# Nanobody edits against an arginine repressor

The nanobody covers a surface of a Planctomycetota arginine repressor made of a short helical stretch, a loop with accessible backbone, and the C-terminal helix. All structures and binding effects described here come from computation, not measurement.

Target sequence: MRSRRIFCAYYSSMTPSSVKTARRDAIIELLQAEPVHNHAELAALLEARGHGVNQATLSRDLRDLGVVKGPDGYTLSGAGSPTPESSGQRLTLAVRQYLSSAVQAQNQVLLRTPPGGAQPLALALDGAGHADLLGTVAGDDTILLIAADGPGATGLLAWLEGLE

Starting nanobody: QVQLVESGGGLVQAEGSLRLSCLVSGDIFDYYGIGWYRQAPGKQREFVARIYINGRIEYADSVRGRFTISKDNSKKTLYLQMGSLQPEDTAVYYCRLDYSTEYWGQGTQVTVSS

Numbering is sequential along each chain and does not follow an antibody scheme. Each design edits the best nanobody so far, called the working design, and is compared with it.

## Design 1: Y99->L

Predicted engagement of the target wanes with Y99->L. In CDR3, Y99 rests against target P84, A128 and G129, whereas the leucine variant cannot be placed reliably. A flat ring may suit these small residues better than a branched side chain. The edit is dropped.

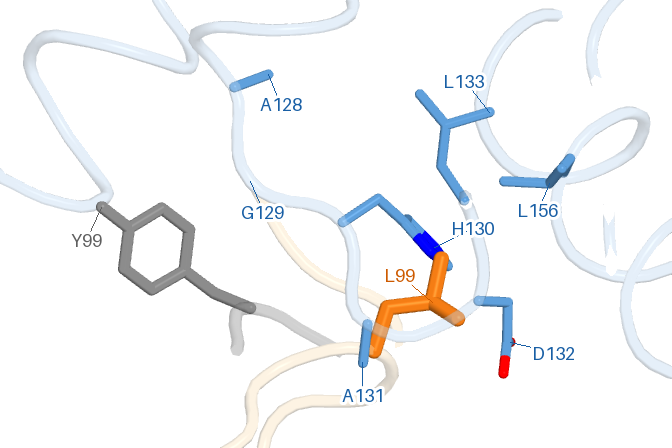
Y99->L is overlaid on the earlier pose near target A128 to D132, with the old side chain gray, the new one orange and target residues blue. In every panel, a dashed line is a polar contact in that particular model; the discussion ignores those that don't recur across predictions.

## Design 2: G26->E + S100->G

The computed outcome of G26->E + S100->G is a large loss. G26 in CDR1 grazes target E85, and S100 in CDR3 shares a backbone hydrogen bond with target G129. The variant has no dependable binding position. Glutamate may repel target E85, or glycine may loosen CDR3, but the effects cannot be separated. Neither edit is kept.

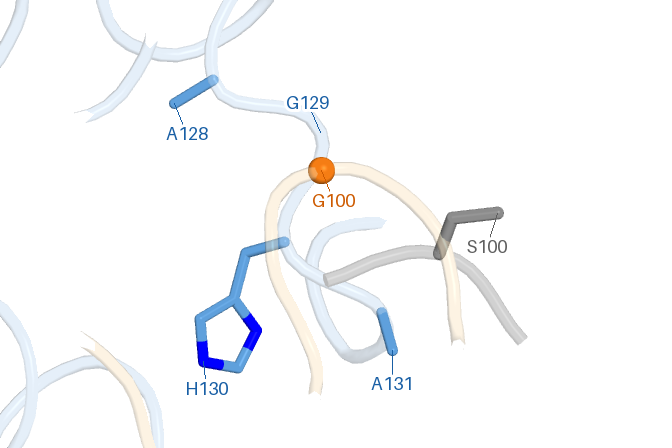
S100->G is overlaid on the earlier pose beside target A128 to A131.

## Design 3: D27->T

Applied to this binder, D27->T is predicted to be highly detrimental. D27 in CDR1 hydrogen-bonds to target E85 through its backbone, which threonine could also do, yet no convincing complex emerges. The contact does not explain the loss, though a beta-branched residue might distort the loop. D27 stays.

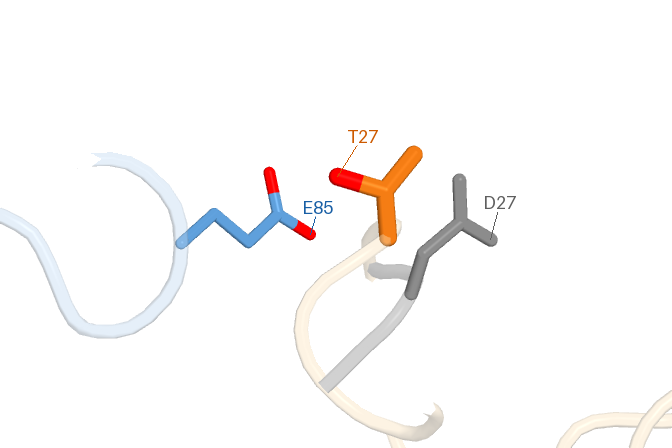
D27->T is overlaid on the earlier pose next to target E85.

## Design 4: I28->R + Y52->L

With I28->R + Y52->L, predicted binding moves sharply downward. I28 in CDR1 lies against target P84 and E85, while Y52 in CDR2 covers target G155 and A158. The variant's placement is uncertain, and this design cannot tell which edit is responsible. Both are discarded.

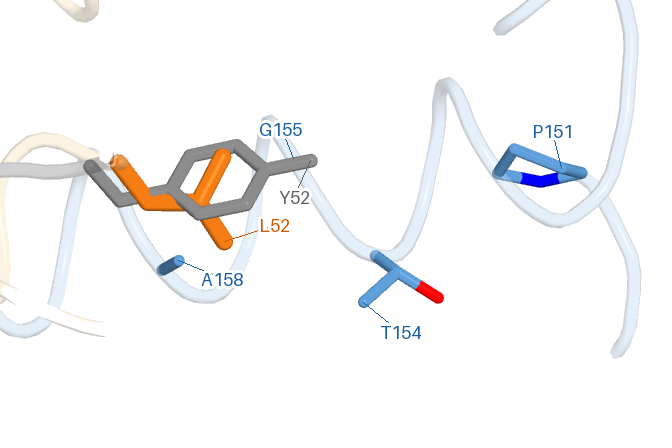
Y52->L is overlaid on the earlier pose near target P151, T154, G155 and A158.

## Design 5: L97->A + Y103->M

L97->A + Y103->M seems to help binding in the model. Both sit in CDR3. Position 97 has no lasting target contact before or after, and methionine gives up the faint touch of Y103 on target P84.

Elsewhere, binder R50 loses its salt bridge to target D132, and binder Y32 and N54 stop packing against target G88 and E161, respectively. These losses leave the gain unexplained. Both edits enter the working design.

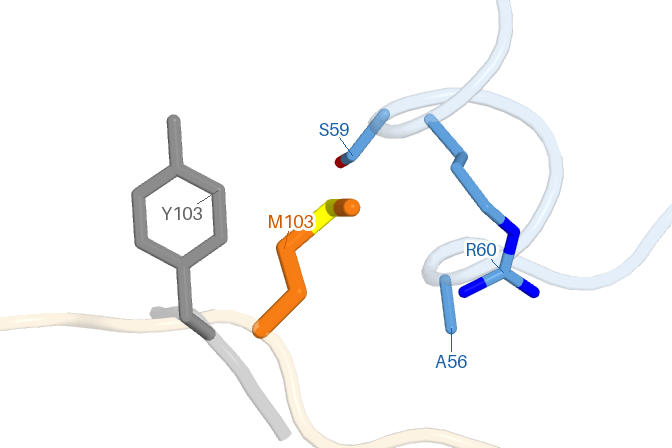
Y103->M is shown near target A56, S59 and R60, with the old binder overlaid on the new pose.

## Design 6: I53->L

Modelled engagement intensifies with I53->L. Either residue at this CDR2 position sits against target W159, G162 and L163, a hydrophobic patch on the C-terminal helix. Next door, binder N54 gains a backbone hydrogen bond with target A158 and packs against target E161 again, while binder D27 loses its backbone bond to target E85. Moving the side-chain branch outward may let CDR2 settle more closely on the helix. L53 is carried forward.

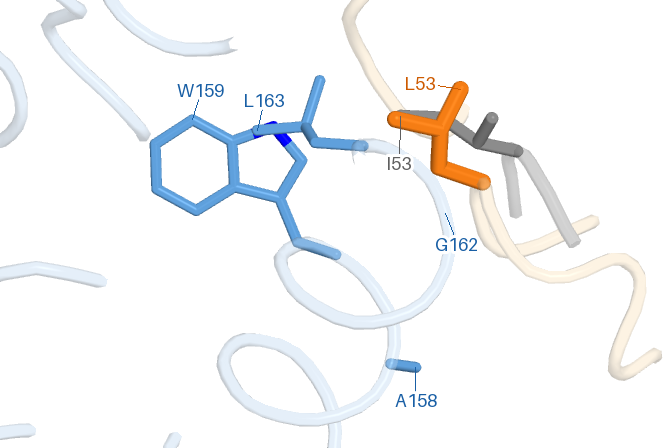
I53->L is shown with target A158, W159, G162 and L163.

## Design 7: D27->N

The predicted outcome of D27->N is essentially no change. Asparagine keeps the packing against target E85 and replaces a pairing of like charges with a hydrogen bond. Binder T101 also reaches target A131. The chemistry looks favorable but brings no clear benefit, so the working design retains D27.

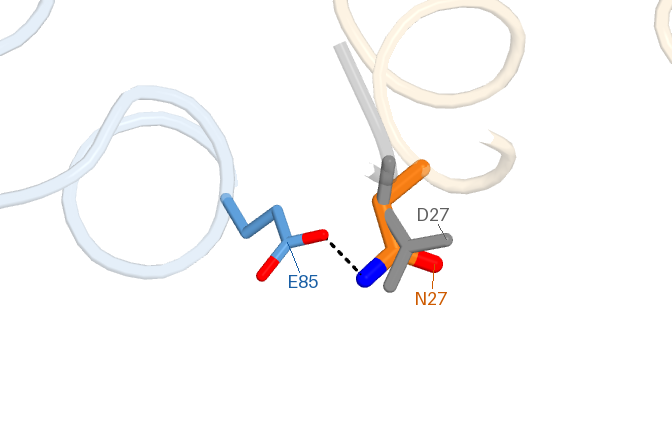
D27->N is shown beside target E85.

## Design 8: Y31->N + N54->H

Y31->N + N54->H is predicted to be very harmful to binding. Y31 in CDR1 lies across target E85, G88 and Q89, and its backbone bonds to target W159. N54 in CDR2 packs against and hydrogen-bonds to target A158 and E161. Editing both leaves no trustworthy pose, perhaps because two contact areas are disturbed at once. Neither edit is retained.

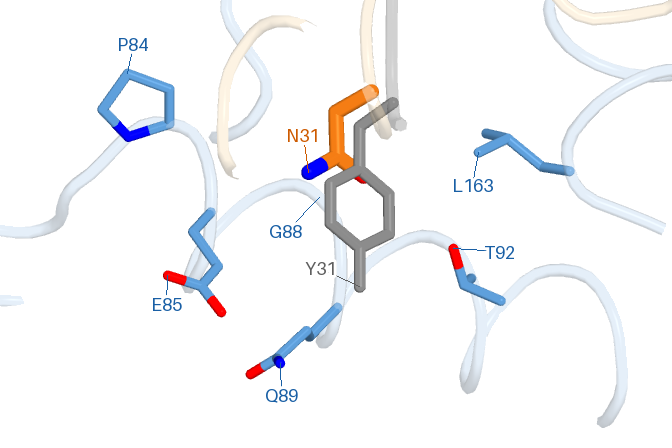
Y31->N is overlaid on the earlier pose near target E85, G88 and Q89.

## Design 9: D27->N + Y31->Q + A97->L

For D27->N + Y31->Q + A97->L, the direction of computed binding is upward. N27 removes the negative charge beside target E85 and only brushes that residue. Q31 hydrogen-bonds to the backbone of target E85 while keeping the contacts with target G88 and W159. Position 97 returns to leucine, still without a stable contact.

Binder Y32 gains packing and a hydrogen bond at target G129, and binder T101 meets target A131. A closer fit to the target loop may explain the gain, though no single edit can take credit. All three are kept.

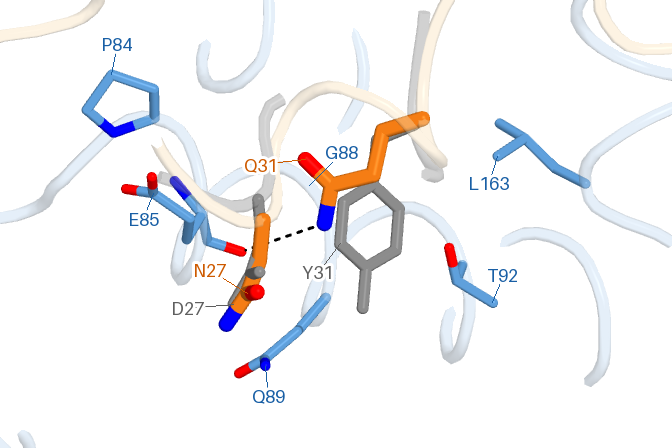
Y31->Q + D27->N is shown with target P84, E85, G88 and Q89.

## Design 10: G26->L + Y52->L

G26->L + Y52->L appears to help predicted binding. L26 makes no persistent contact, and L52 holds target A158 but no longer reaches G155. Binder R50 now hydrogen-bonds to the backbone of target P151, and binder R96 forms a salt bridge with target D132. Binder Q31 loses its bond to target E85 and its packing against G88.

The smaller residue at 52 may make room for R50, but neither edit is tested alone. That leucine is tolerated here points suspicion at I28->R in design 4, although the backgrounds differ. Both edits join the working design.

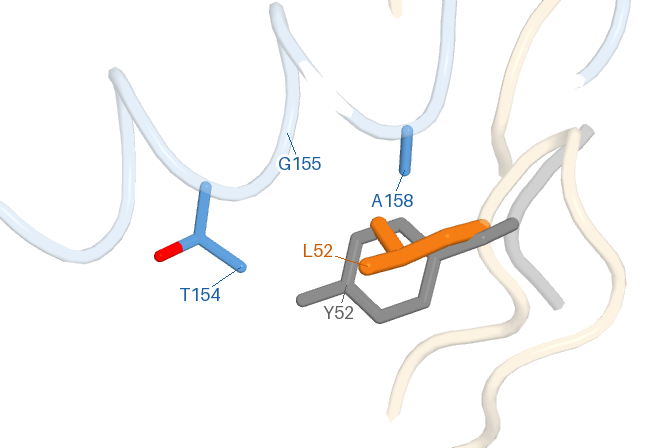
Y52->L is shown with target T154, G155 and A158.

## Design 11: Y99->W

Computed engagement falls steeply with Y99->W. In the working design, Y99 leans on target P84 alone. The tryptophan variant finds no reliable position, which suggests that being aromatic is not enough and that the larger ring fits poorly. Y99 stays.

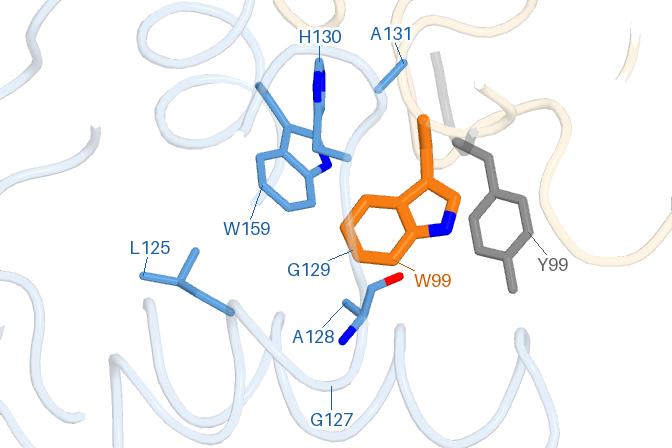
Y99->W is overlaid on the earlier pose near target G127 to A131 and W159.

## Design 12: Y99->S

The modelled outcome of Y99->S is a large loss. Serine removes the ring that meets target P84, and the complex becomes uncertain. Together with leucine and tryptophan, this suggests a need for tyrosine's particular size and shape. The edit is dropped.

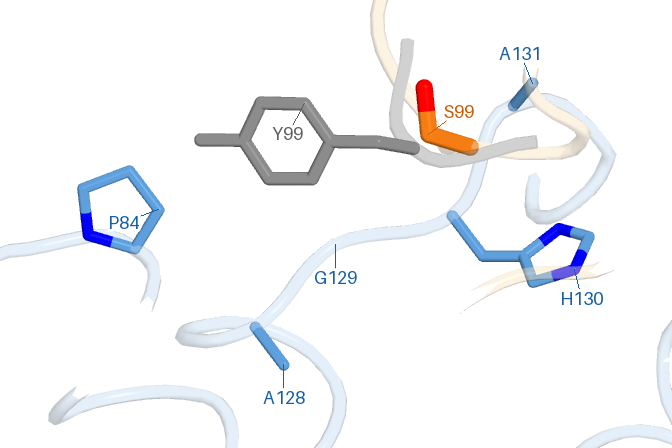
Y99->S is overlaid on the earlier pose near target P84 and A128 to A131.

## Design 13: L53->Y + E102->F

Here, L53->Y + E102->F is expected to be strongly detrimental. Y53 still covers target W159, G162 and L163, and F102 in CDR3 reaches target E29, whereas E102 had no steady partner.

However, the binder shifts. Its Y99 gains contact with target G129, but its Q31, Y32 and N54 lose hydrogen bonds to target W159, G129 and A158, respectively. Added bulk at either site may pull these bonds out of alignment. Neither edit is kept.

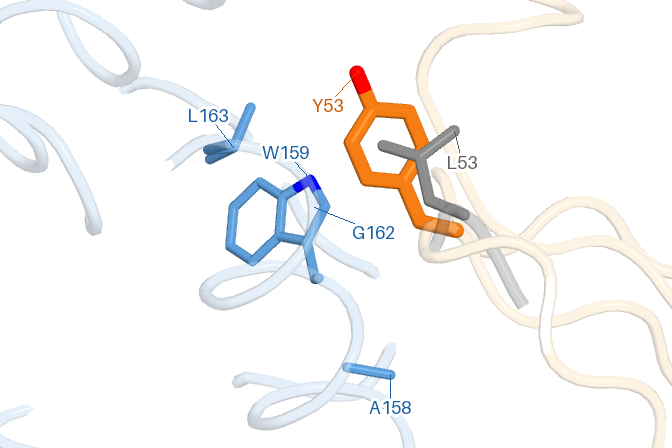
L53->Y is shown with target A158, W159, G162 and L163, with the old binder overlaid on the new pose.

## Design 14: Y32->N

Y32->N sends predicted binding far downward. Y32 in CDR1 hydrogen-bonds to the backbone of target A128 and G129 and nestles against G129, H130 and W159. Asparagine merely grazes target W159, and binder T101 loses contact with target A131. Although polar, asparagine is probably too short to bridge the target's loop and helix. Y32 remains.

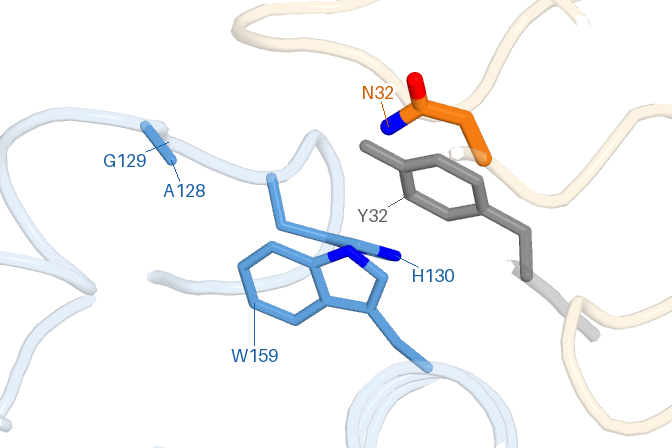
Y32->N is shown with target A128, G129, H130 and W159.

## Design 15: D98->L

D98->L seems to hurt modelled binding badly. D98 in CDR3 touches target H130 and pairs backbones with target A131, close to the like charge of target D132. Leucine removes that possible repulsion, yet the variant cannot be positioned with confidence. Aspartate may support the loop shape needed for pairing, or suit these polar surroundings better. D98 is retained.

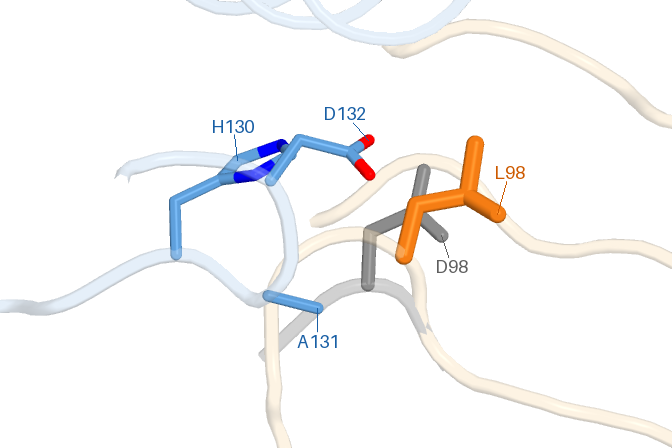
D98->L is overlaid on the earlier pose beside target H130, A131 and D132.

## Design 16: I28->P + Y32->L + L53->V

Predicted engagement wanes greatly with I28->P + Y32->L + L53->V. The original residues span the site, from target P84 and E85 through the loop to the C-terminal helix, and no credible pose survives their replacement. Proline may bend CDR1, leucine lacks the hydroxyl of Y32, and valine has less reach than L53. Their separate effects are unknown, and all three are discarded.

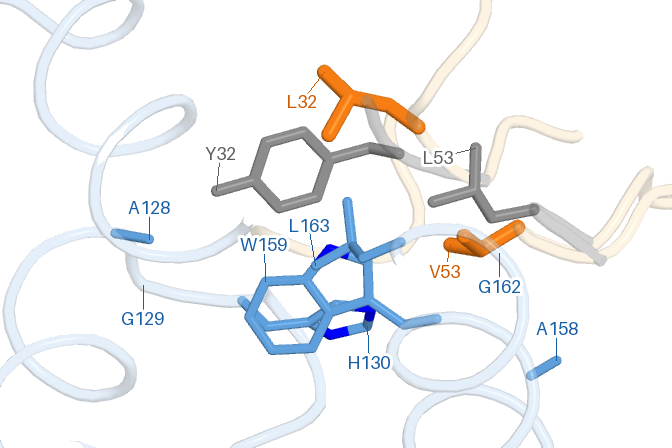
Y32->L + L53->V is overlaid on the earlier pose near target A128 to H130, W159, G162 and L163.

## The final design

Design 10 is the best overall and is predicted to bind far better than the start, with a confidently modelled interface. It carries G26->L + D27->N + Y31->Q + Y52->L + I53->L + Y103->M.

Final sequence: QVQLVESGGGLVQAEGSLRLSCLVSLNIFDQYGIGWYRQAPGKQREFVARILLNGRIEYADSVRGRFTISKDNSKKTLYLQMGSLQPEDTAVYYCRLDYSTEMWGQGTQVTVSS

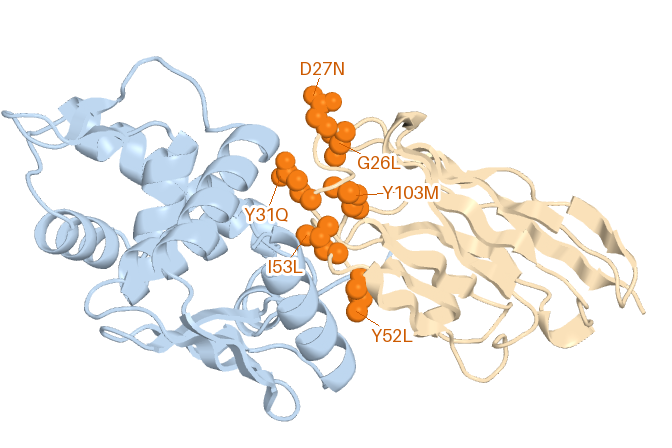
The whole final complex shows the target in pale blue, the binder in pale orange, and side chains that differ from the start as orange spheres.

## What this target wants

At the target loop, the predictions favor tyrosine at binder position 32, bonding to the backbone of target A128 and G129 while touching W159. They also favor keeping binder D98 despite nearby target D132, which pairs with binder R96.

On the C-terminal helix, they prefer leucine to isoleucine at binder position 53, with binder N54 and R50 supplying hydrogen bonds and leucine sufficing at 52. Around target P84 and E85, they favor binder Y99 and, less certainly, I28. Binder position 27 accepts aspartate or asparagine, and 31 accepts tyrosine or glutamine.

The predictions argue against shortening Y32, resizing Y99, or placing threonine at 27 or leucine at 98. They also disfavor adding aromatic bulk at 53 and 102 together, which gains packing but loses hydrogen bonds across the interface.